Improving a minibinder against a Phytophthora MULE transposase domain-containing protein

Target sequence: MSRRFETVLQDLPSLSTVQNFVQHYSRTHLTCNDRVDDLRKWIHGRAFTGREDLAQPFTYAWDLDADGKPVVGNSSEERPFVVGLTTKTLMLRLMRPPESFVLHVDATYKLIYRWYPVFVVGISDRSRGFHLVSMFIISGETQDVIQPMLMALRRLYSVISGQAW

Starting binder: DKEIEELKKEFQEELEKLKKENFSDEEVKEFYEDMMAFLAMMKELFKIGFNLKEIKMFLKSYLKYVKKFVKKREQ

Here is the predicted structure of the unmutated complex.
Amino acid sequence: MSRRFETVLQDLPSLSTVQNFVQHYSRTHLTCNDRVDDLRKWIHGRAFTGREDLAQPFTYAWDLDADGKPVVGNSSEERPFVVGLTTKTLMLRLMRPPESFVLHVDATYKLIYRWYPVFVVGISDRSRGFHLVSMFIISGETQDVIQPMLMALRRLYSVISGQAW
Amino acid sequence: DKEIEELKKEFQEELEKLKKENFSDEEVKEFYEDMMAFLAMMKELFKIGFNLKEIKMFLKSYLKYVKKFVKKREQ
């Protein structure tokens, strides 16, 4: 159980805030399979391998398919998904004592890629700076997006930092 | 490309404000590196069809957080 993520859960957006945001944008795009297919191709083409350069953007997720790539819907149904986008440089900002920072998730961004909301995750530290850590592309059908985001973040951090707990 | 340069300019203006508010050179350097990584991610989003308006919303929201935490530091 990682203390890094347990100390920051207090500032998470309310469930009703997330649900209202998702419902509003989901109503305008009930089905669009070719848009999901294009998004899946883009995500899979950038899926994390571990061999990326420090500033190279990549995608990641908790839910992975048989090829180890993020799950992004299917061609006949919209399936819930939570897919992160970050770089090694940004993830390495988490290599700090867990008591030294607070993790923030912001659902107030109204950025929509084909009606998928985008969340931004960052940290604040003792010097009161703010650092971007990751963004996430969220399907409109997921009611609880926070847990998959944190699980994906935790696993990716372990791989990139090499830290054992 | 011109849109990305506009975003860089807006970020640099906010960085100069942070320097005036007694952030260390190391803190400013870290913010700059984070923004360069952010812009690299935005270039990827342009490839799948995000437009400049959407990307500017990201930048403005990110800068809103930067300003929020700078304001807390002053208090």

Every structure and binding effect described here is a computational prediction, not a measurement.

Round 1. The replacement E33→L lowered predicted affinity. In the binder's second helix, E33 had formed a salt bridge with target R93, and the variant could not be placed reliably on the target. Leucine carries no charge, so losing that pairing is a likely cause.

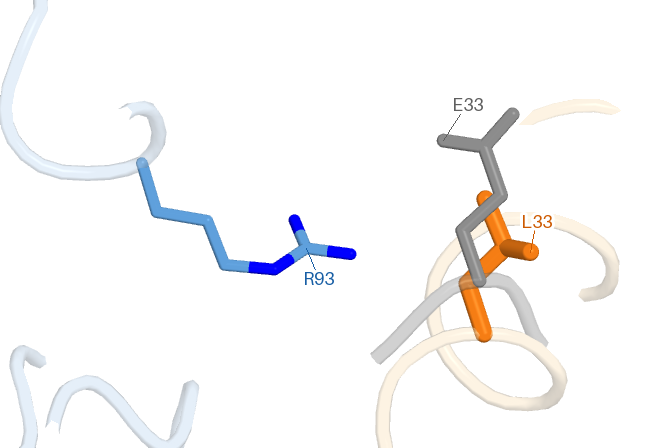
E33→L near target R93, with the old side chain in gray, the new one in orange and target residues in blue. Only one of the repeated predictions is pictured each time, with dashes for its possible hydrogen bonds; some don't hold up in repeat predictions, and the text doesn't count them.

Round 2. E44→I + E54→M + R73→Y was disfavored by the calculation. Binder E44 had rested against target P57 and paired with R46, while binder E54 had touched target L111 and binder R73 had grazed target S127. Three charges disappeared together and no dependable complex emerged, so the cost cannot be assigned to one replacement.

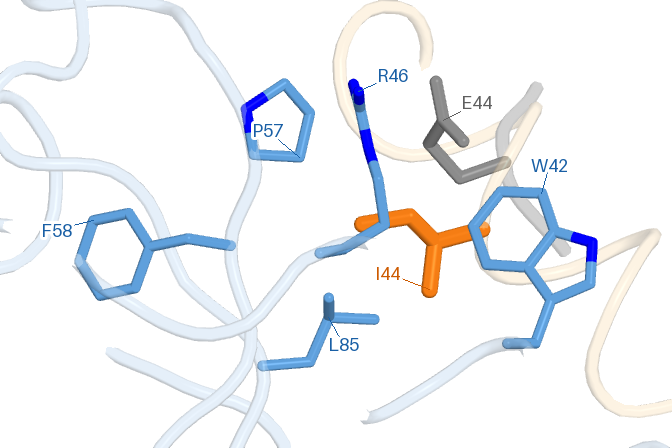
E44→I among target W42, R46, P57 and L85.

Round 3. K47→R + E54→M + E74→F underperformed in silico, leaving the binding mode uncertain. Binder K47 had sat near the like charge of target R46, a repulsion that arginine would not relieve, and binder E74 had no lasting contact. E54→M was shared with the previous round but was never tested alone.

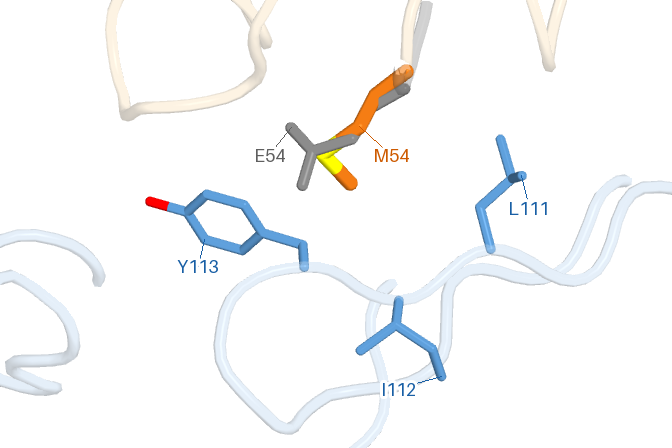
E54→M beside target L111, I112 and Y113.

Round 4. With F31→S, predicted affinity was essentially unchanged, and the replacement was not kept. The phenylalanine in the binder's second helix had leaned on target H131, whereas serine made no consistent contact. The ring's packing apparently contributed little.

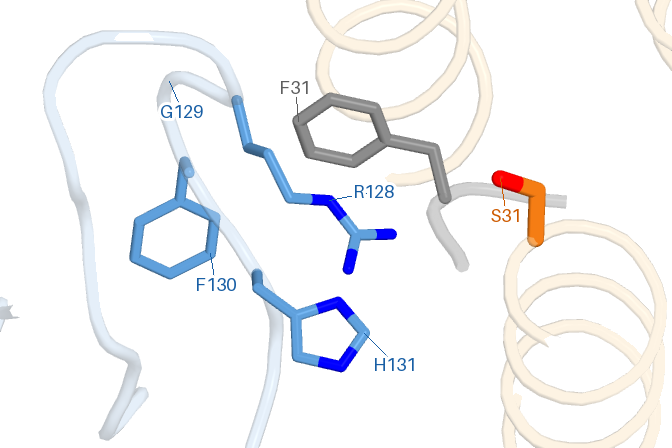
F31→S beside target residues R128 to H131.

Round 5. E27→H made no appreciable difference in silico. Histidine reached target R128 from a second-helix position that had lacked a stable partner, and binder E44 picked up target W42. These added contacts brought no clear benefit, so the starting binder remained the best design so far.

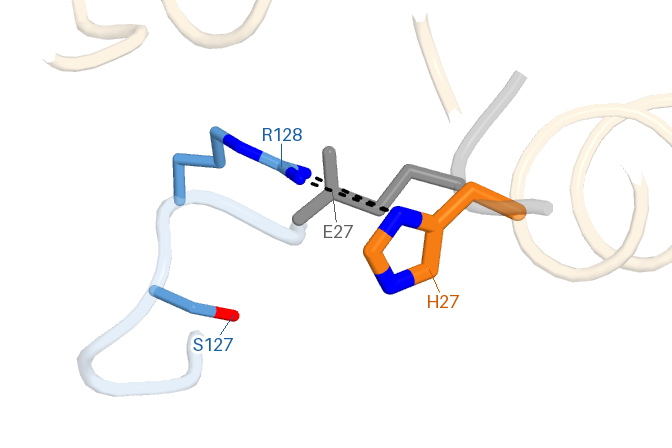
E27→H near target S127 and R128.

Round 6. F31→Y was predicted to stabilize the complex and was carried forward. Tyrosine kept the contact with target H131, added packing on F130 and hydrogen-bonded to the backbone of R128 and F130. Binder I48 also gained target L39. Since serine had not helped, the benefit probably came from a polar group held far enough out to reach the target's backbone.

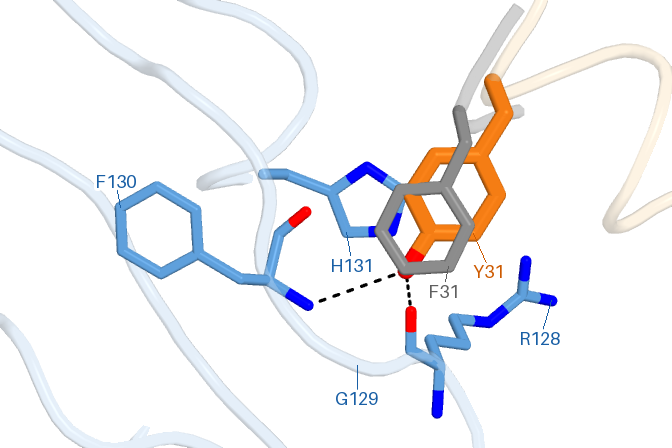
F31→Y alongside target R128, G129, F130 and H131.

Round 7. The calculation was indifferent to E54→Q. Glutamate in the binder's third helix had only brushed target L111 and I112, while glutamine, whose amide can donate a hydrogen bond, engaged the I112 backbone. A bond on an exposed loop may do little more than replace one to water. E54 stayed.

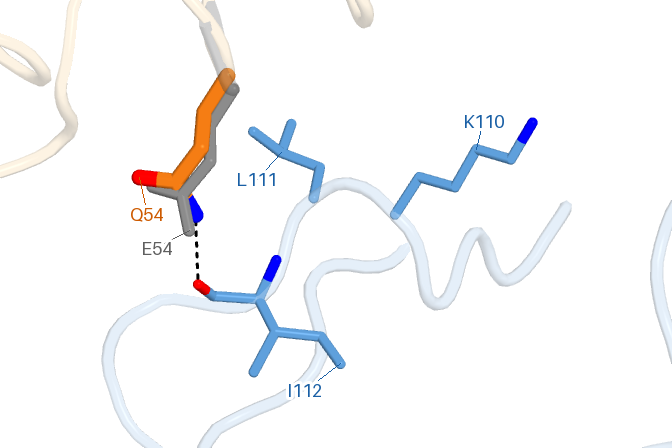
E54→Q next to target K110, L111 and I112.

Round 8. E21→K + M57→A raised predicted affinity greatly, giving a new best design so far. Binder loop position 21 had no persistent target contact before or after. In the third helix, methionine had lain against target K110, and alanine now met L111. Binder F58 gained target T108, and binder S61 and K64 formed a hydrogen bond and a salt bridge, respectively, with target D106. The smaller side chain plausibly let the helix settle closer, although neither replacement was tested alone.

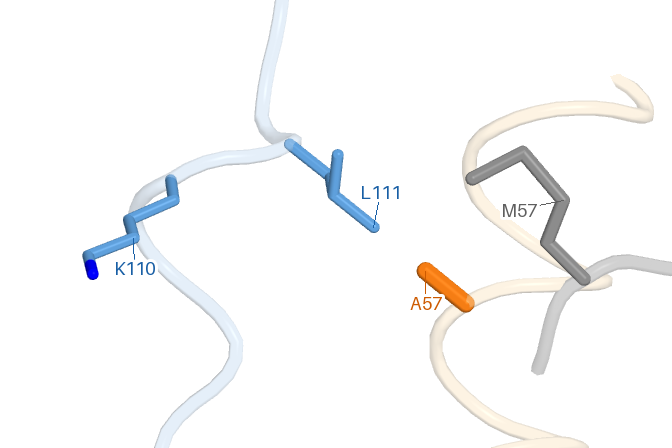
M57→A near target K110 and L111.

Round 9. D34→E was expected to reduce affinity sharply. Like aspartate, glutamate touched target L90, paired with R93 and hydrogen-bonded to H131, so the local contacts do not explain the drop. Farther away, binder L45, A57 and F58 lost target W42, L111 and T108, respectively. The extra methylene may have nudged the second helix and disturbed the wider fit.

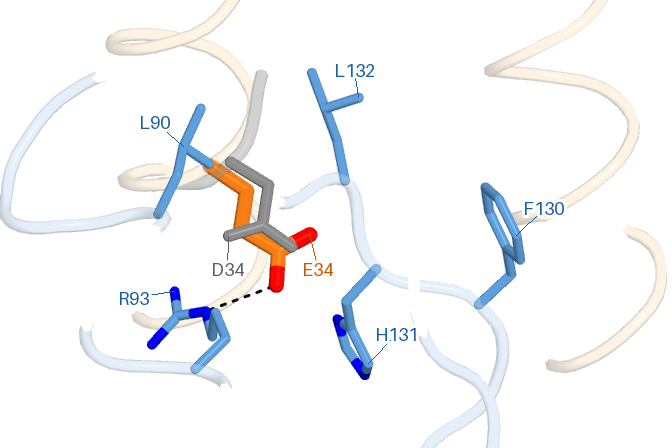
D34→E among target L90, R93 and H131.

Round 10. Y65→R was predicted to destabilize the complex. The third-helix tyrosine had covered target H104, D106 and F130. Arginine kept F130 and made a salt bridge with D106 but gave up H104, and binder L45, I48 and A57 also lost contacts. A flat ring seems to suit this patch better than another positive charge.

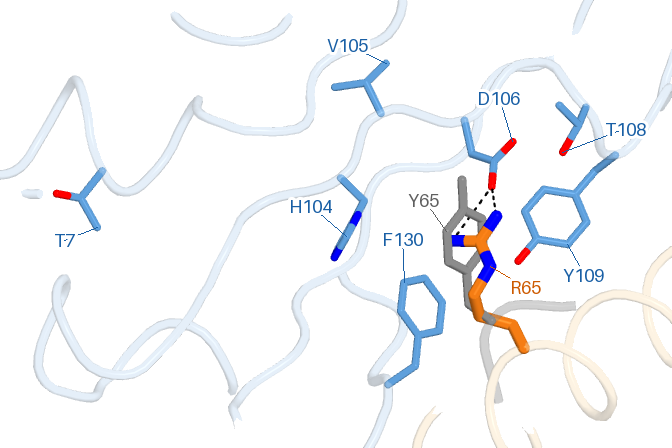
Y65→R with target H104, D106 and F130.

Round 11. Predicted affinity was lower with K72→W. Near the end of the binder's third helix, lysine had a backbone hydrogen bond with target R128, whereas tryptophan found no regular partner. Binder S61 also lost its bond to target D106, and binder A57 lost target L111. The bulky ring may have unsettled the helix.

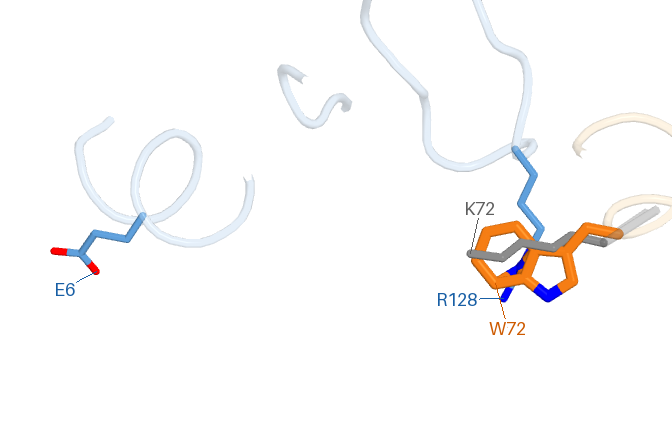
K72→W near target E6 and R128.

Round 12. L45→D was strongly disfavored by the calculation, and no trustworthy arrangement of the complex was found. The leucine in the binder's second helix had nestled against target W42 and L85. Burying a carboxylate among such hydrophobic side chains costs it its water without offering a countercharge, which probably explains the result.

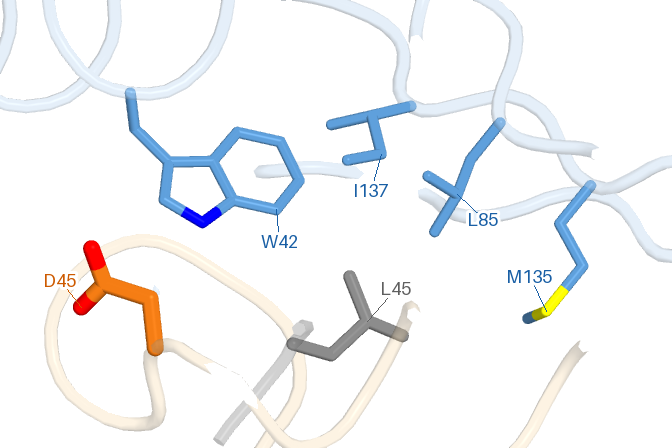
L45→D laid onto the earlier design's pose, among target W42, L85, M135 and I137.

Round 13. D34→S + G49→E underperformed badly in silico and yielded no convincing binding mode. Serine could not preserve binder D34's salt bridge to target R93. G49, in the loop between the binder's second and third helices, had made a backbone hydrogen bond with target R114, and glutamate may not tolerate a turn that glycine allows. Either replacement could be responsible.

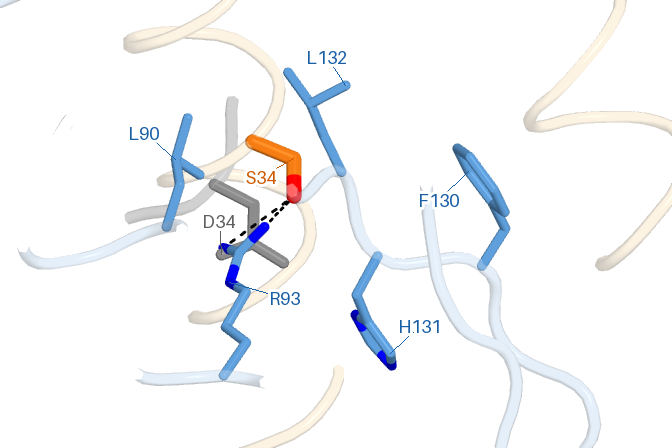
D34→S near target L90, R93 and H131.

Round 14. A57→D produced a large fall in predicted affinity. Alanine had sat against target L111, but aspartate held no contact, and binder F58, S61 and Y62 lost target V118, D106 and L132, respectively. A charge facing a leucine probably pushed the third helix out of place.

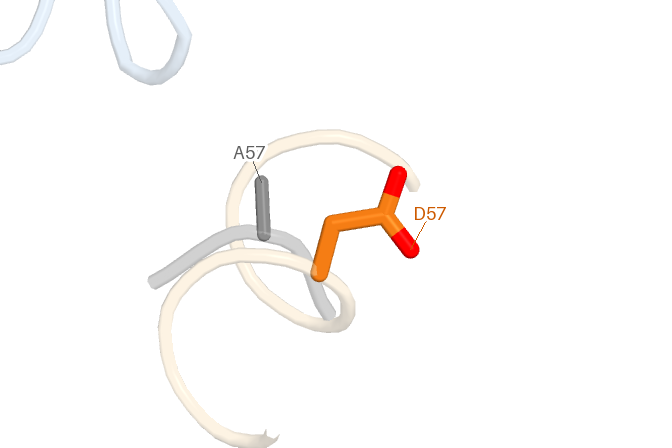
A57→D with the old binder laid onto the new pose and no target residue close enough to be drawn.

Round 15. A57→V was also expected to reduce affinity, though less severely. Valine traded alanine's contact with target L111 for a glancing one with T108, while binder K64 lost its salt bridge to target D106 and binder Y65 lost target H104. Together with the methionine and aspartate variants, this suggests that the position needs to be small as well as nonpolar.

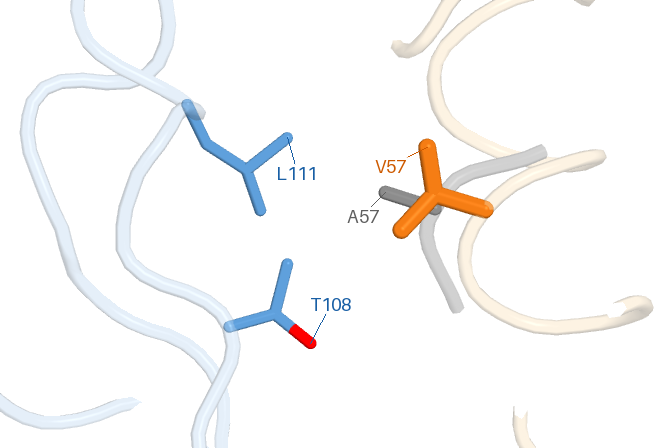
A57→V near target T108 and L111.

Round 16. Y31→Q left predicted affinity about where it was, and tyrosine was retained. Both side chains hydrogen-bonded to the backbone of target F130. This supports the idea that reaching the backbone with a polar group matters more here than having an aromatic ring.

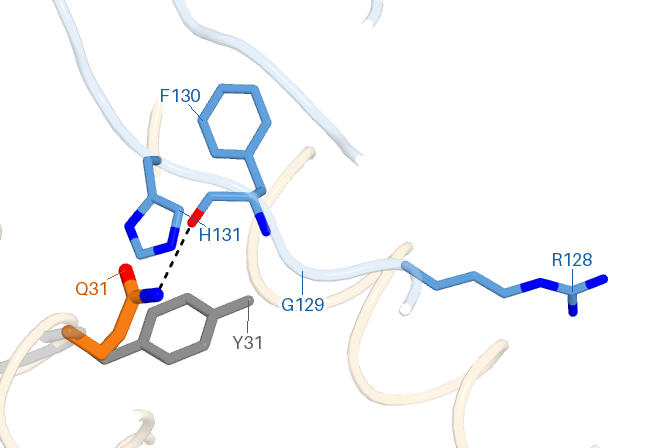
Y31→Q beside target residues R128 to H131.

Round 17. E13→K + F58→V + S61→K outperformed the best design so far in silico, and all three were kept. Position 13, in the binder's first helix, stayed out of contact. At 58, valine retained target V118 but gave up T108 and M135. At 61, serine's hydrogen bond to target D106 became a lysine salt bridge, with packing on T108 and V120 and a hydrogen bond to the A107 backbone. Binder Y65 also gained a hydrogen bond to target D106. The smaller valine may have made room for the lysine, but their contributions were not separated.

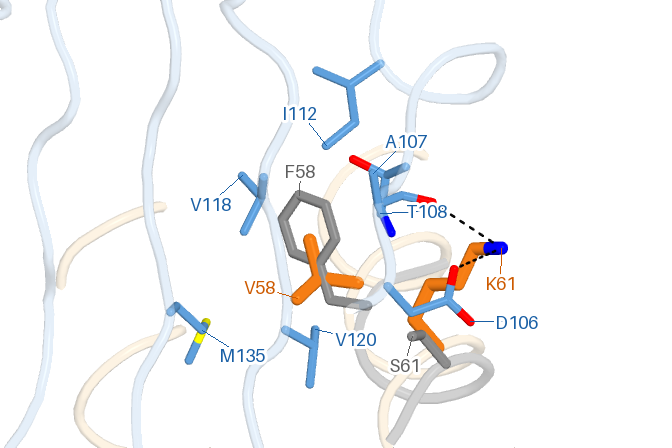
F58→V and S61→K among target D106, A107, T108, V118, V120 and M135.

Round 18. I48→P + E54→Q was predicted to destabilize the complex severely, and the binder shifted on the target. Binder I48 had lain against target W42 and W115, contacts that proline did not keep. Proline also lacks the backbone NH that a helix needs, making it a likely culprit. However, binder E54 by now paired with target R114, and glutamine lost that salt bridge, so its neutrality in round 7 may no longer apply.

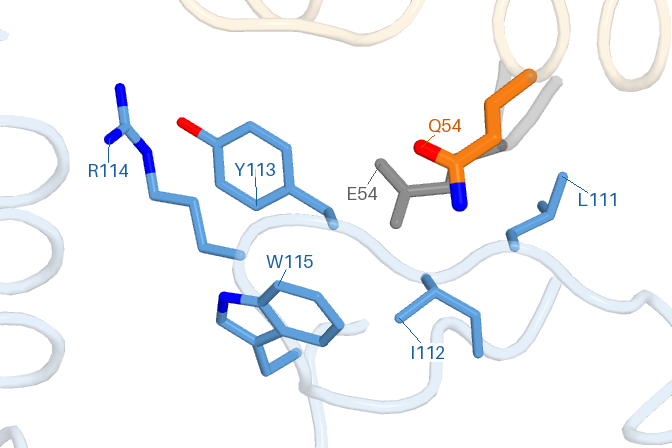
E54→Q beside the target loop from L111 to W115.

Round 19. E30→A had no clear effect on predicted affinity and was not adopted. Alanine kept the second helix's backbone hydrogen bond to target R93 but lost the salt bridge and the packing on R93 and H131. Binder E33 and D34 also paired with that arginine, which may have made this glutamate dispensable.

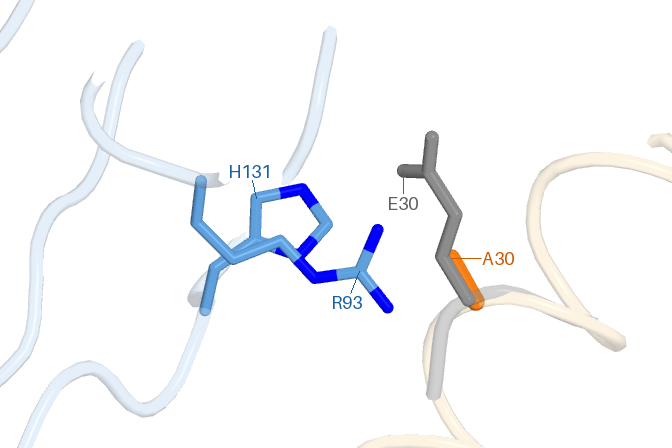
E30→A near target R93 and H131.

The best design overall came from round 17 and carried E13→K + E21→K + F31→Y + M57→A + F58→V + S61→K. Its interface was modelled with confidence, and its predicted affinity was far higher than that of the starting binder.

Final binder: DKEIEELKKEFQKELEKLKKKNFSDEEVKEYYEDMMAFLAMMKELFKIGFNLKEIKAVLKKYLKYVKKFVKKREQ

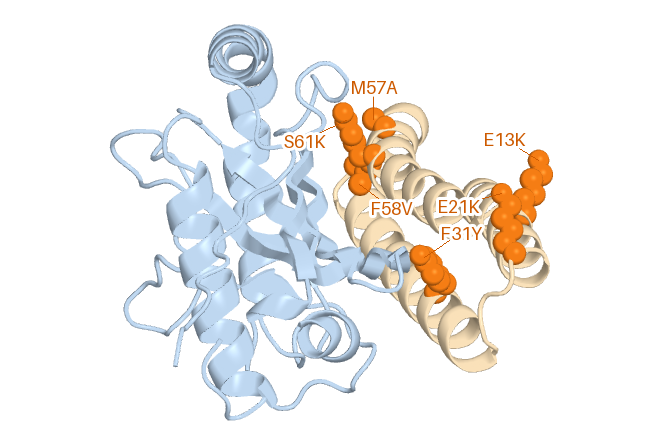
The final complex, with the target in pale blue, the binder in pale orange and side chains that differ from the start as orange spheres.

Along the binder's second helix, the predictions favor acidic residues at 33 and 34 facing target R93, with aspartate preferred at 34, and a long hydrogen-bonding side chain at 31 for the target's F130 backbone. Binder F38, M41 and I48 provide hydrophobic packing on target L132, M135, L85, W42 and W115, and binder E44 pairs with target R46. Position 45 is best left nonpolar, although its leucine had no persistent contact in the final model.

Along the third helix, the predictions favor alanine at 57 against target L111, valine at 58 together with lysine at 61, and tyrosine at 65 over target H104 and F130. Target D106 is a focus for binder K61, K64 and Y65, and lysine is preferred to tryptophan at binder position 72. The calculation argues against acidic residues at 45 or 57, extra bulk at 34 or 57 and, less certainly, disturbing the turn at I48 and G49. An added contact was not enough in itself, and the favored designs generally kept both helices seated on the target.